# Side-chain substitutions in a minibinder against a YlxR domain protein

An arginine, with a long hydrocarbon stem and a charged tip, stood midway along a helix of the target, a YlxR domain-containing protein from Actinomycetota. That helix, an adjoining loop and a nearby strand region formed the site for a helical minibinder of 79 residues.

Target sequence: MRTCIGCRERSAPAGLLRVVLRDGDVVPDPDAALPGRGAWLHPACLETAERRKAFTRALRTTQAPSTSALRAYTARMSISVAMDAQGPTATPRPRSGQTG

Starting binder sequence: MMLIRAFLKDQLEELDKRPSKYGMRMFYEEVAELAKRSPRVRRIQKRELRKQLKKYKRKRSRNARKVERLIKRILKLLN

Predicted structure:
């Protein structure tokens, strides 16, 4: 069990994403293998964590770190979930007139 | 599909405002990952990125050239 730095609720680790600080960037660590101080959050709590300055506090920084890498990762997760919900067994099929 | 276009547009705006080596690398990798899952997604990404490339070629901001180069690298990947 880990506590999300955004909503501050305890959650099973499978629902949480570890992040670490690298060169002023919040970097996702989905395998929880990167050395150093880490923090845990639900991907959906990214904006709440930013609003509460939770990354600064949890990762011990004086300036707000960049979250663009984390945003790219969590956005891809959401899009992948949406794609799976629409047709998880579908094989992509090329269109017959595929050039625009 | 609006999710993909919004993702691309919002990420490029973020990187234009505050470039980040990890942010640029992650954006590149996540675009690539989605493209592997679906040829339809790849086409949507290419169309939107070509539109964004035209936008950033015209911009004179400090970071527009970095964003332009990133878009070009991604389009080469998706080709």
């Amino acid at each position: 069990m880990r506590t999300c730095i955004g909503c501050r609720e305890r959650s099973a680790p499978a629902g949480l994403l570890r992040v670490v600080l690298r060169d002023g960037d919040v970097v996702p660590d989905p395998d929880a293998a990167l050395p150093g101080r880490g923090a845990w959050l639900h991907p959906a709590c990214l904006e709440t964590a930013e609003r509460r300055k939770a990354f600064t506090r949890a990762l011990r920084t004086t300036q707000a770190p960049s979250t663009s890498a984390l945003r790219a990762y969590t956005a891809r997760m959401s899009i992948s979930v949406a794609m799976d919900a629409q047709g998880p067994t579908a094989t992509p099929r090329p269109r017959s007139g595929q050039t625009g | 599909m609006m999710l993909i276009r919004a993702f691309l547009k919002d990420q490029l705006e973020e990187l234009d405002k505050r470039p980040s080596k990890y942010g640029m690398r992650m954006f590149y990798e996540e675009v690539a990952e989605l493209a592997k899952r679906s040829p339809r997604v790849r086409r949507i990404q290419k169309r939107e990125l070509r539109k964004q490339l035209k936008k950033y070629k015209r911009k004179r901001s400090r970071n527009a050239r970095k964003v332009e180069r990133l878009i070009k690298r991604i389009l080469k990947l998706l080709n």

All structures and binding changes described here were computed, not measured. Each mutant was made from, and compared with, the best design so far, called the incumbent. Substitutions were always in the binder.

## Leu3 to Lys and Met26 to Val

Leu3, in the binder's first helix, grazed target Ile79 and Ala82, while Met26, in the second, lay against target Pro28, Ala69, Ala72 and Tyr73. For lysine and valine together, the predicted binding verdict was strongly unfavorable. The mutant could not be placed reliably on the target. A charge near a nonpolar surface or too short a side chain at position 26 may have been responsible.

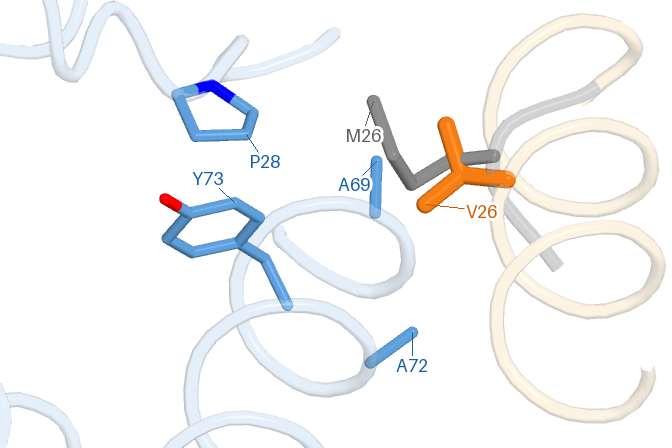
Met26 to Val, with the old side chain gray, the new one orange, and target Pro28, Ala69, Ala72 and Tyr73 blue. The close-ups each come from a single predicted structure, whose polar contacts are dashed; some don't hold up in repeat predictions, and the text doesn't count them.

## Glu30 to His and Leu34 to Lys

In the second helix, Glu30 formed a salt bridge with target Arg76 and touched Ala72 and Tyr73, while Leu34 rested on target Arg76 and Ile79. According to the structural model, histidine and lysine greatly decreased binding. No dependable complex emerged, plausibly because the arginine lost its acidic partner and gained a positive neighbor.

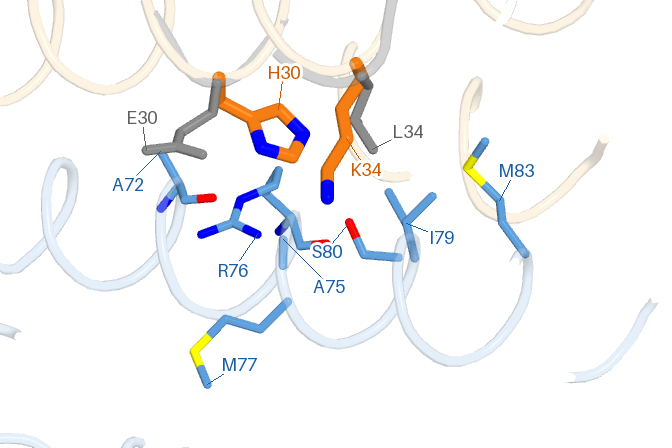
Glu30 to His and Leu34 to Lys, laid onto the earlier pose beside target Ala72, Arg76 and Ile79.

## Arg18 to Asn

Arg18, in the loop between the first two helices, hydrogen-bonded to the backbone of target Ala64 and leaned on Ser66. What asparagine did was reduce predicted binding. It only brushed target Ser66 and Ser68, and was probably too short to reach the backbone partner.

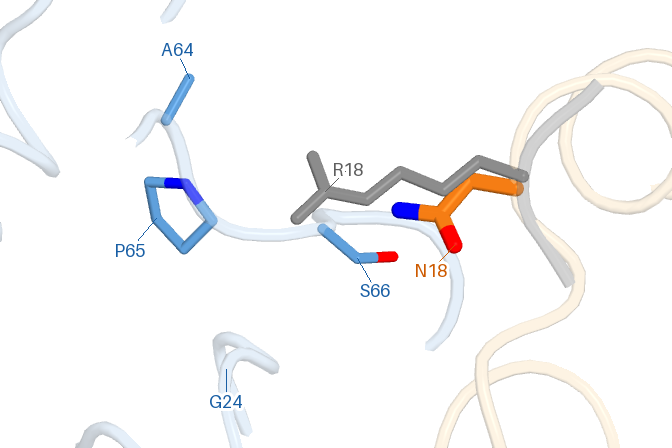
Arg18 to Asn beside target Ala64, Pro65 and Ser66.

## Leu3 to Ala and Glu68 to Val

Leu3 made glancing contact with target Ile79 and Ala82, and Glu68, in the binder's fourth helix, had no steady target partner. The predicted affinity conferred by alanine and valine exceeded that of the incumbent, and both were carried forward. Ala3 scarcely reached target Ile79 and Val68 found no lasting contact, so the interface did not explain the gain.

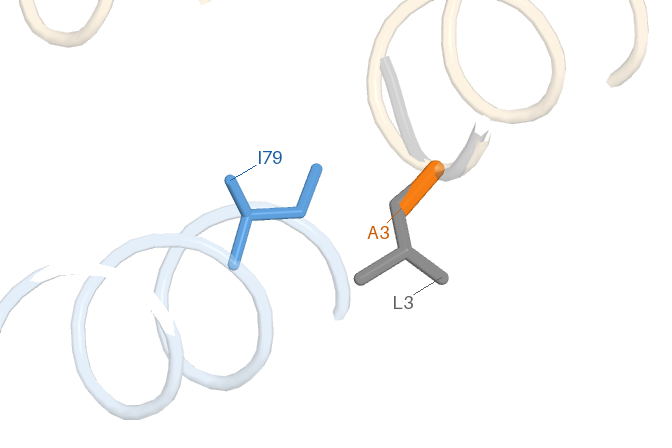
Leu3 to Ala near target Ile79, with the old binder laid onto the new pose.

## Leu34 to Phe and Arg37 to Glu

Leu34 covered target Arg76 and Ile79. One turn along, Arg37 hydrogen-bonded to target Ser80, touched Met83 and formed a salt bridge with Asp84. With the change to phenylalanine and glutamate, the binder's modelled hold became far looser. Its position on the target was uncertain. Glutamate would be expected to repel target Asp84, although crowding by the ring may also have contributed.

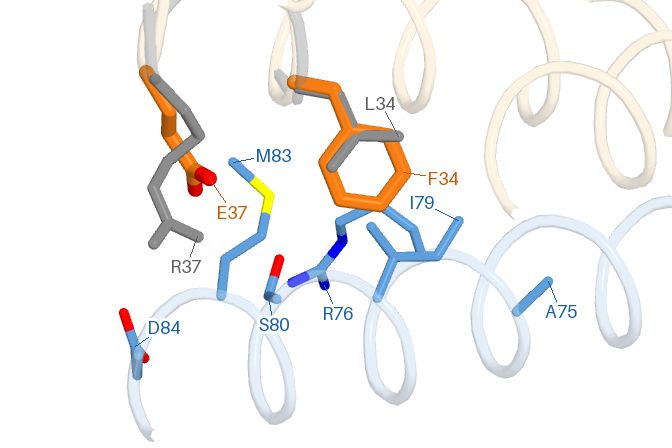
Leu34 to Phe and Arg37 to Glu, laid onto the earlier pose beside target Arg76, Ile79, Met83 and Asp84.

## Gln11 to Met and Glu33 to Ile

Gln11, in the first helix, sat against target Ala72, and Glu33, in the second, just reached target Arg76. For methionine and isoleucine, the computed binding verdict was favorable, and this mutant became the incumbent. Met11 spread across target Ser68, Arg71 and Ala72, Ile33 settled against target Arg76, and binder Ser20 gained a hydrogen bond to target Ser68. Arginine stems offer nonpolar surface, which may have suited both new residues, but neither was tested alone.

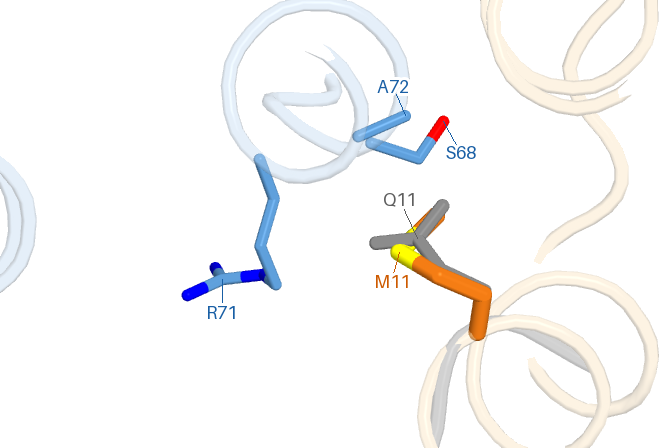
Gln11 to Met beside target Ser68, Arg71 and Ala72.

## Ser20 to Gln

From the binder's loop, Ser20 hydrogen-bonded to target Asp25 and Ser68, linking strand and helix. According to the model, glutamine sharply decreased binding. It touched target Asp25 and Ser66 but made neither bond, and binder Glu14 lost its packing with target Ser68 and its salt bridge with Arg71. The longer side chain apparently disturbed its surroundings as well as its own contacts.

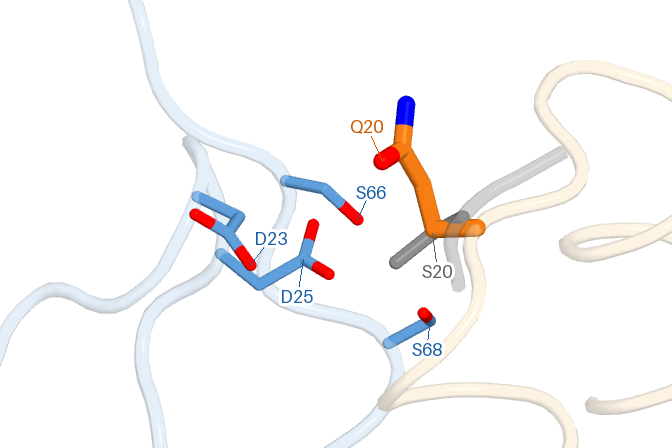
Ser20 to Gln among target Asp23, Asp25, Ser66 and Ser68.

## Tyr22 to Trp

Tyr22, early in the second helix, lay over target Arg22, Asp23, Asp25 and Val27, with a backbone hydrogen bond to Asp25. Tryptophan essentially left predicted binding as it was and was not retained. It preserved most contacts and hydrogen-bonded to target Asp23, suggesting room for a larger ring but little reward for the extra bond.

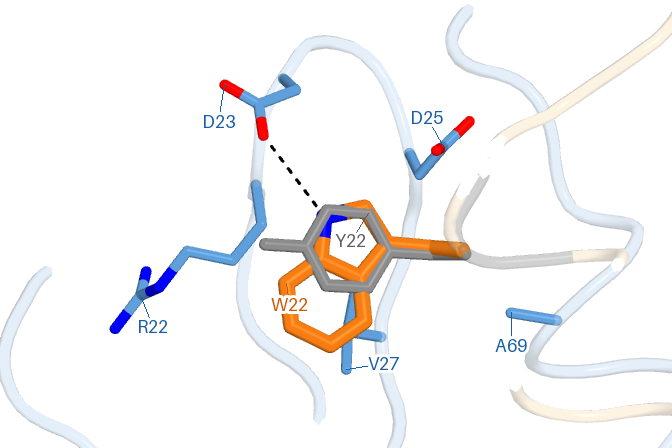
Tyr22 to Trp beside target Arg22, Asp23, Asp25 and Val27.

## Glu14 to Gln and Ser20 to Arg

Glu14, in the first helix, hydrogen-bonded to the backbone of target Ser68 and paired with Arg71, while Ser20 bridged target Asp25 and Ser68. The computed affinity with glutamine and arginine trailed that of the incumbent. Arg20 gained a salt bridge with target Asp25 and a bond to the Asp23 backbone, but Gln14 kept only faint contact. Binder Lys21 and Tyr22 also lost interactions with those aspartates, so the losses probably outweighed the new ion pair.

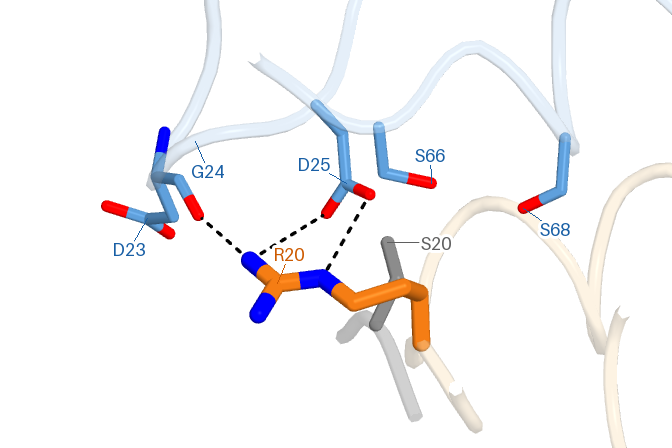
Ser20 to Arg among target Asp23, Asp25, Ser66 and Ser68.

## Leu34 to Pro and Val41 to Asn

Leu34 pressed against target Arg76 and Ile79, and Val41, in the third helix, against target Met83. The change to proline and asparagine made the predicted hold much looser. No trustworthy bound arrangement was found. Proline lacks the amide hydrogen that helical bonding requires and may have distorted the second helix, while polar asparagine was a doubtful partner for methionine.

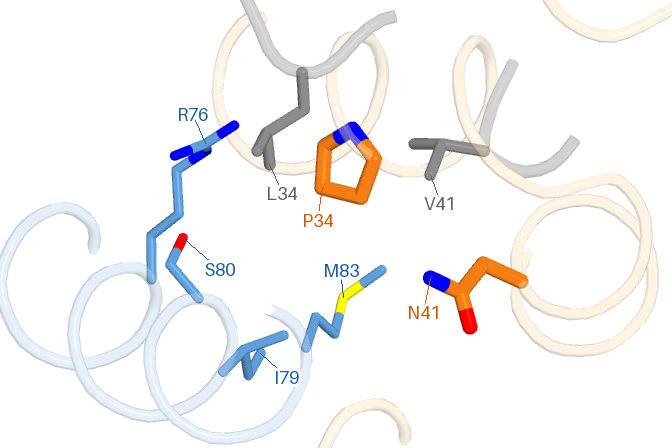
Leu34 to Pro and Val41 to Asn beside target Arg76, Ile79, Ser80 and Met83.

## Lys21 to Arg

Lys21, at the start of the second helix, formed a salt bridge with target Asp23. For arginine, the predicted binding verdict was neutral, and lysine stayed. Arg21 merely skimmed target Asp25, and binder Tyr22 lost its backbone bond to that residue. Neither this bond nor the salt bridge seemed essential, perhaps because water competes well for such polar groups.

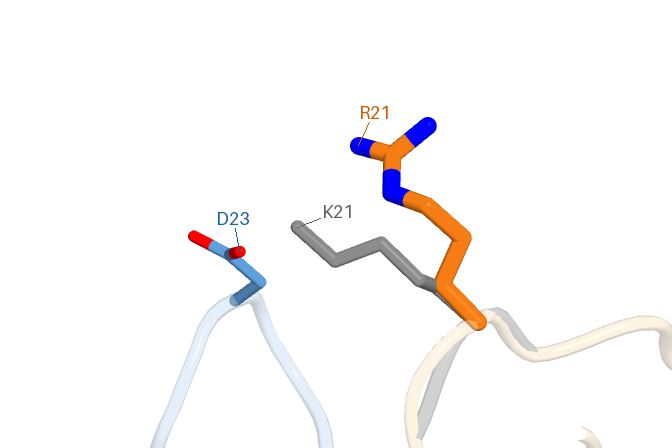
Lys21 to Arg near target Asp23.

## Tyr22 to Ile and Gly23 to Ala

Tyr22 covered target Arg22, Asp23, Asp25 and Val27, while its helical neighbor Gly23 lightly met target Asp25, Ser68 and Ala69. According to the model, isoleucine and alanine left binding about the same, and the incumbent stood. Ile22 retained target Arg22 and Asp25, Ala23 fitted against target Ser68 and Ala69, and nearby polar contacts rearranged. The added methyl group may have offset the loss of the ring.

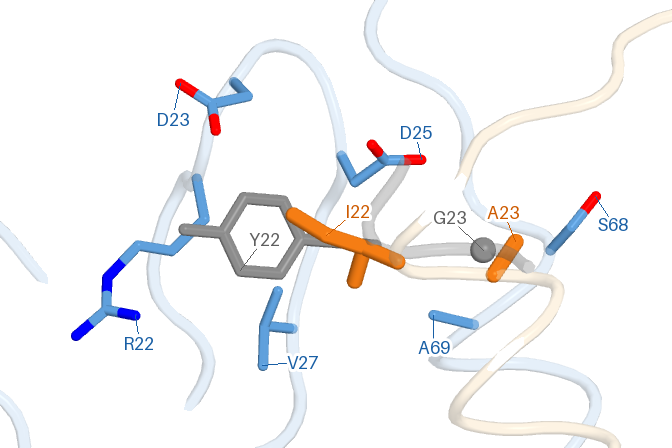
Tyr22 to Ile and Gly23 to Ala beside target Arg22, Asp25, Val27, Ser68 and Ala69.

## Ile4 to Phe

Ile4, in the first helix, rested on target Ile79. The effect of phenylalanine was to reduce predicted binding. The ring reached target Met83 as well as Ile79, but binder Glu14 lost its packing against target Arg71. Extra bulk at one end of the helix may have compromised the fit at the other.

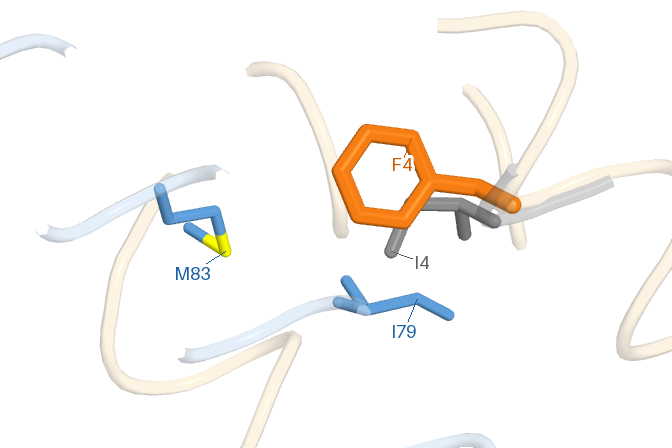
Ile4 to Phe beside target Ile79 and Met83.

## Met26 to Ile

Met26 stretched from the second helix to target Pro28, Ala69, Ala72 and Tyr73. The predicted affinity conferred by isoleucine surpassed that of the incumbent, and the substitution was kept. Ile26 packed only against target Ala69, so the extent of contact did not explain the result. Isoleucine may have lost less freedom on binding than flexible methionine, while filling more space than the valine tried earlier alongside Lys3.

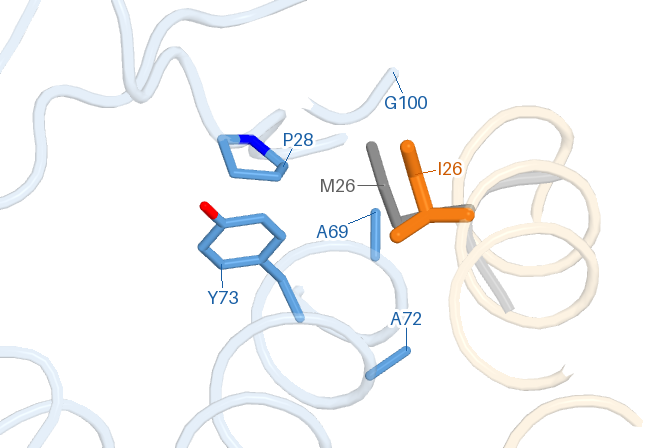
Met26 to Ile beside target Pro28, Ala69, Ala72 and Tyr73.

## Arg18 to Tyr and Glu30 to Trp

Arg18 bonded to the backbone of target Ala64, and Glu30 lay against target Ala72 and Tyr73 while pairing with Arg76. After the change to tyrosine and tryptophan, the computed hold was far looser. The model gave no convincing placement. Lost polar interactions or aromatic bulk could have been the cause, and the former would agree with the earlier mutants at both positions.

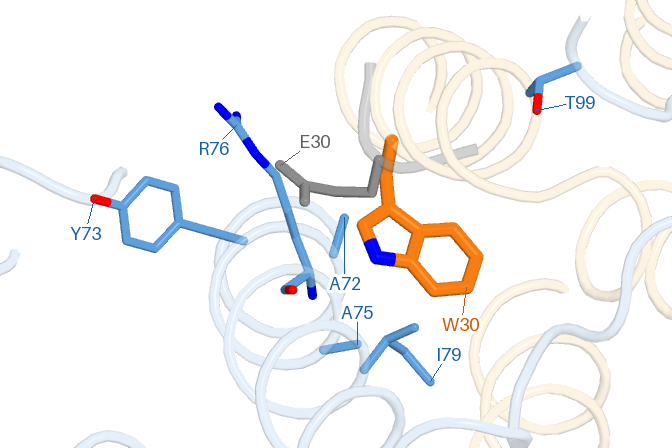
Glu30 to Trp beside target Ala72, Tyr73, Arg76 and Ile79.

## Leu15 to Asn and Arg37 to Tyr

Leu15, in the first helix, hardly touched target Ser68, whereas Arg37 lay on target Met83 and paired with Asp84. For asparagine and tyrosine, the modelled binding verdict was heavily unfavorable. Tyr37 kept the methionine contact without the salt bridge, Asn15 had no steady target partner, and binder Glu14 lost its bond to the backbone of target Ser68. The missing charge was a likely cause, although asparagine may also have weakened the helix.

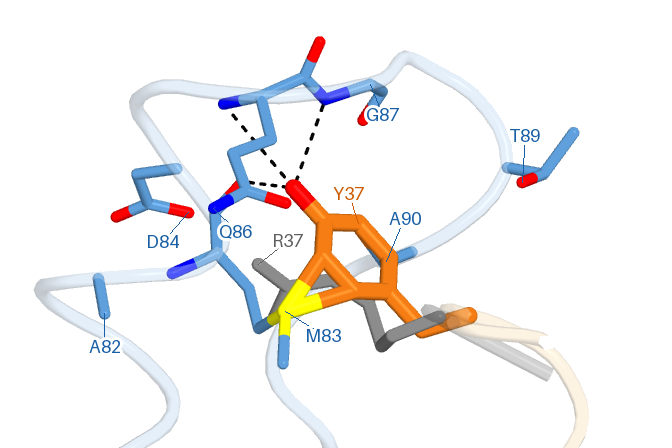
Arg37 to Tyr near target Met83 and Asp84, with the old binder laid onto the new pose.

## Glu29 to Ser

Glu29, in the second helix, made no persistent contact with the target. According to the model, serine left binding essentially unaffected, and it was not adopted. Ser29 likewise found no partner, suggesting that this position lay outside the binding face.

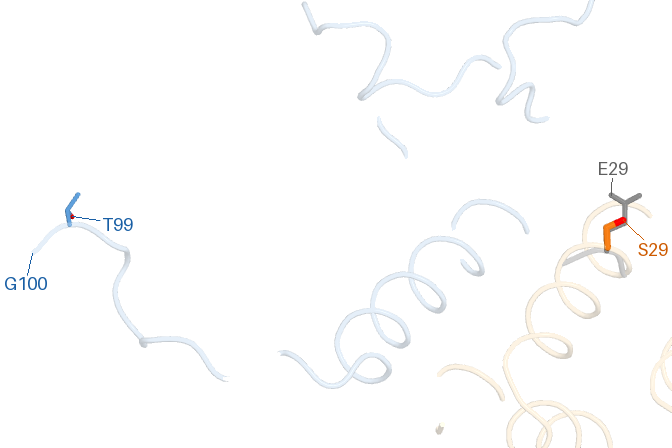
Glu29 to Ser with target Thr99 and Gly100.

## Phe7 to Arg and Glu29 to Asp

Phe7, in the first helix, covered target Ala72, Ala75 and Ile79, while Glu29 had no regular target contact. What arginine and aspartate did together was cut predicted binding severely. The complex could not be modelled with confidence. Since position 29 had tolerated serine, the likelier cause was a charge replacing the ring on a nonpolar patch.

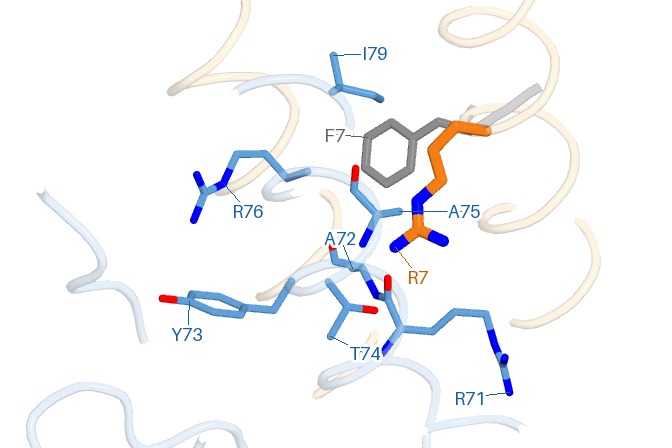
Phe7 to Arg, laid onto the earlier pose beside target Ala72, Ala75 and Ile79.

## Glu14 to Pro

Glu14 lay against target Ser68 and Arg71, bonding to the backbone of the first and forming a salt bridge with the second. The predicted affinity with proline fell far below that of the incumbent. Pro14 only grazed target Ser68, and binder Met11 and Ser20 lost their contacts with that serine. Proline removed the charge and probably also deformed the first helix.

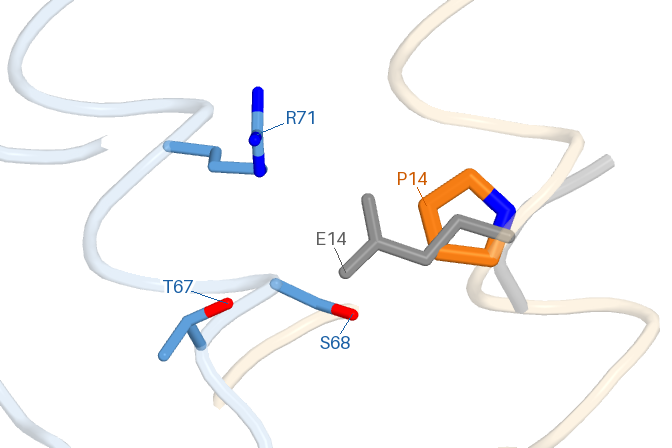
Glu14 to Pro beside target Thr67, Ser68 and Arg71.

## The resulting design and the preferences of the site

The best design carried Leu3 to Ala, Gln11 to Met, Met26 to Ile, Glu33 to Ile and Glu68 to Val. It was predicted to bind far better than the starting binder, with a confidently modelled interface.

Final binder sequence: MMAIRAFLKDMLEELDKRPSKYGMRIFYEEVAILAKRSPRVRRIQKRELRKQLKKYKRKRSRNARKVVRLIKRILKLLN

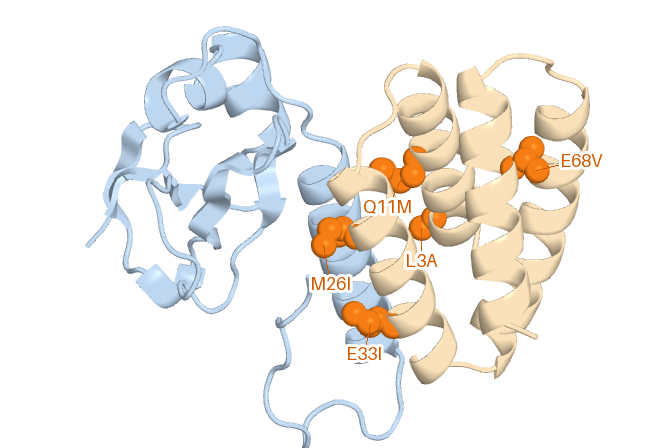
The final complex, with the target pale blue, the binder pale orange and the side chains that differ from the start as orange spheres.

The predictions favored nonpolar binder side chains along the target helix: Phe7 over target Ala72, Ala75 and Ile79, Leu34 against target Arg76 and Ile79, and Ile26 against target Ala69. Met11 and Ile33, beside the two arginines of that helix, were favored as a pair. Fit appeared to matter more than size, since Ile26 improved on methionine with less contact, whereas Phe4 touched more and fared worse.

Around this core, the predictions favored complementary charges, with binder Glu14 facing target Arg71, Glu30 facing target Arg76, and Arg37 facing target Asp84, although much of that evidence came from double mutants. In the binder's loop, single substitutions supported a long Arg18 to reach the backbone of target Ala64 and a small Ser20 to bridge target Asp25 and Ser68. Binder positions 21, 22, 23 and 29 tolerated some variation.

The predictions argued against charges on the nonpolar face, long side chains at position 20, proline in the contacting helices, and any trade that gave up the salt bridges to the target helix.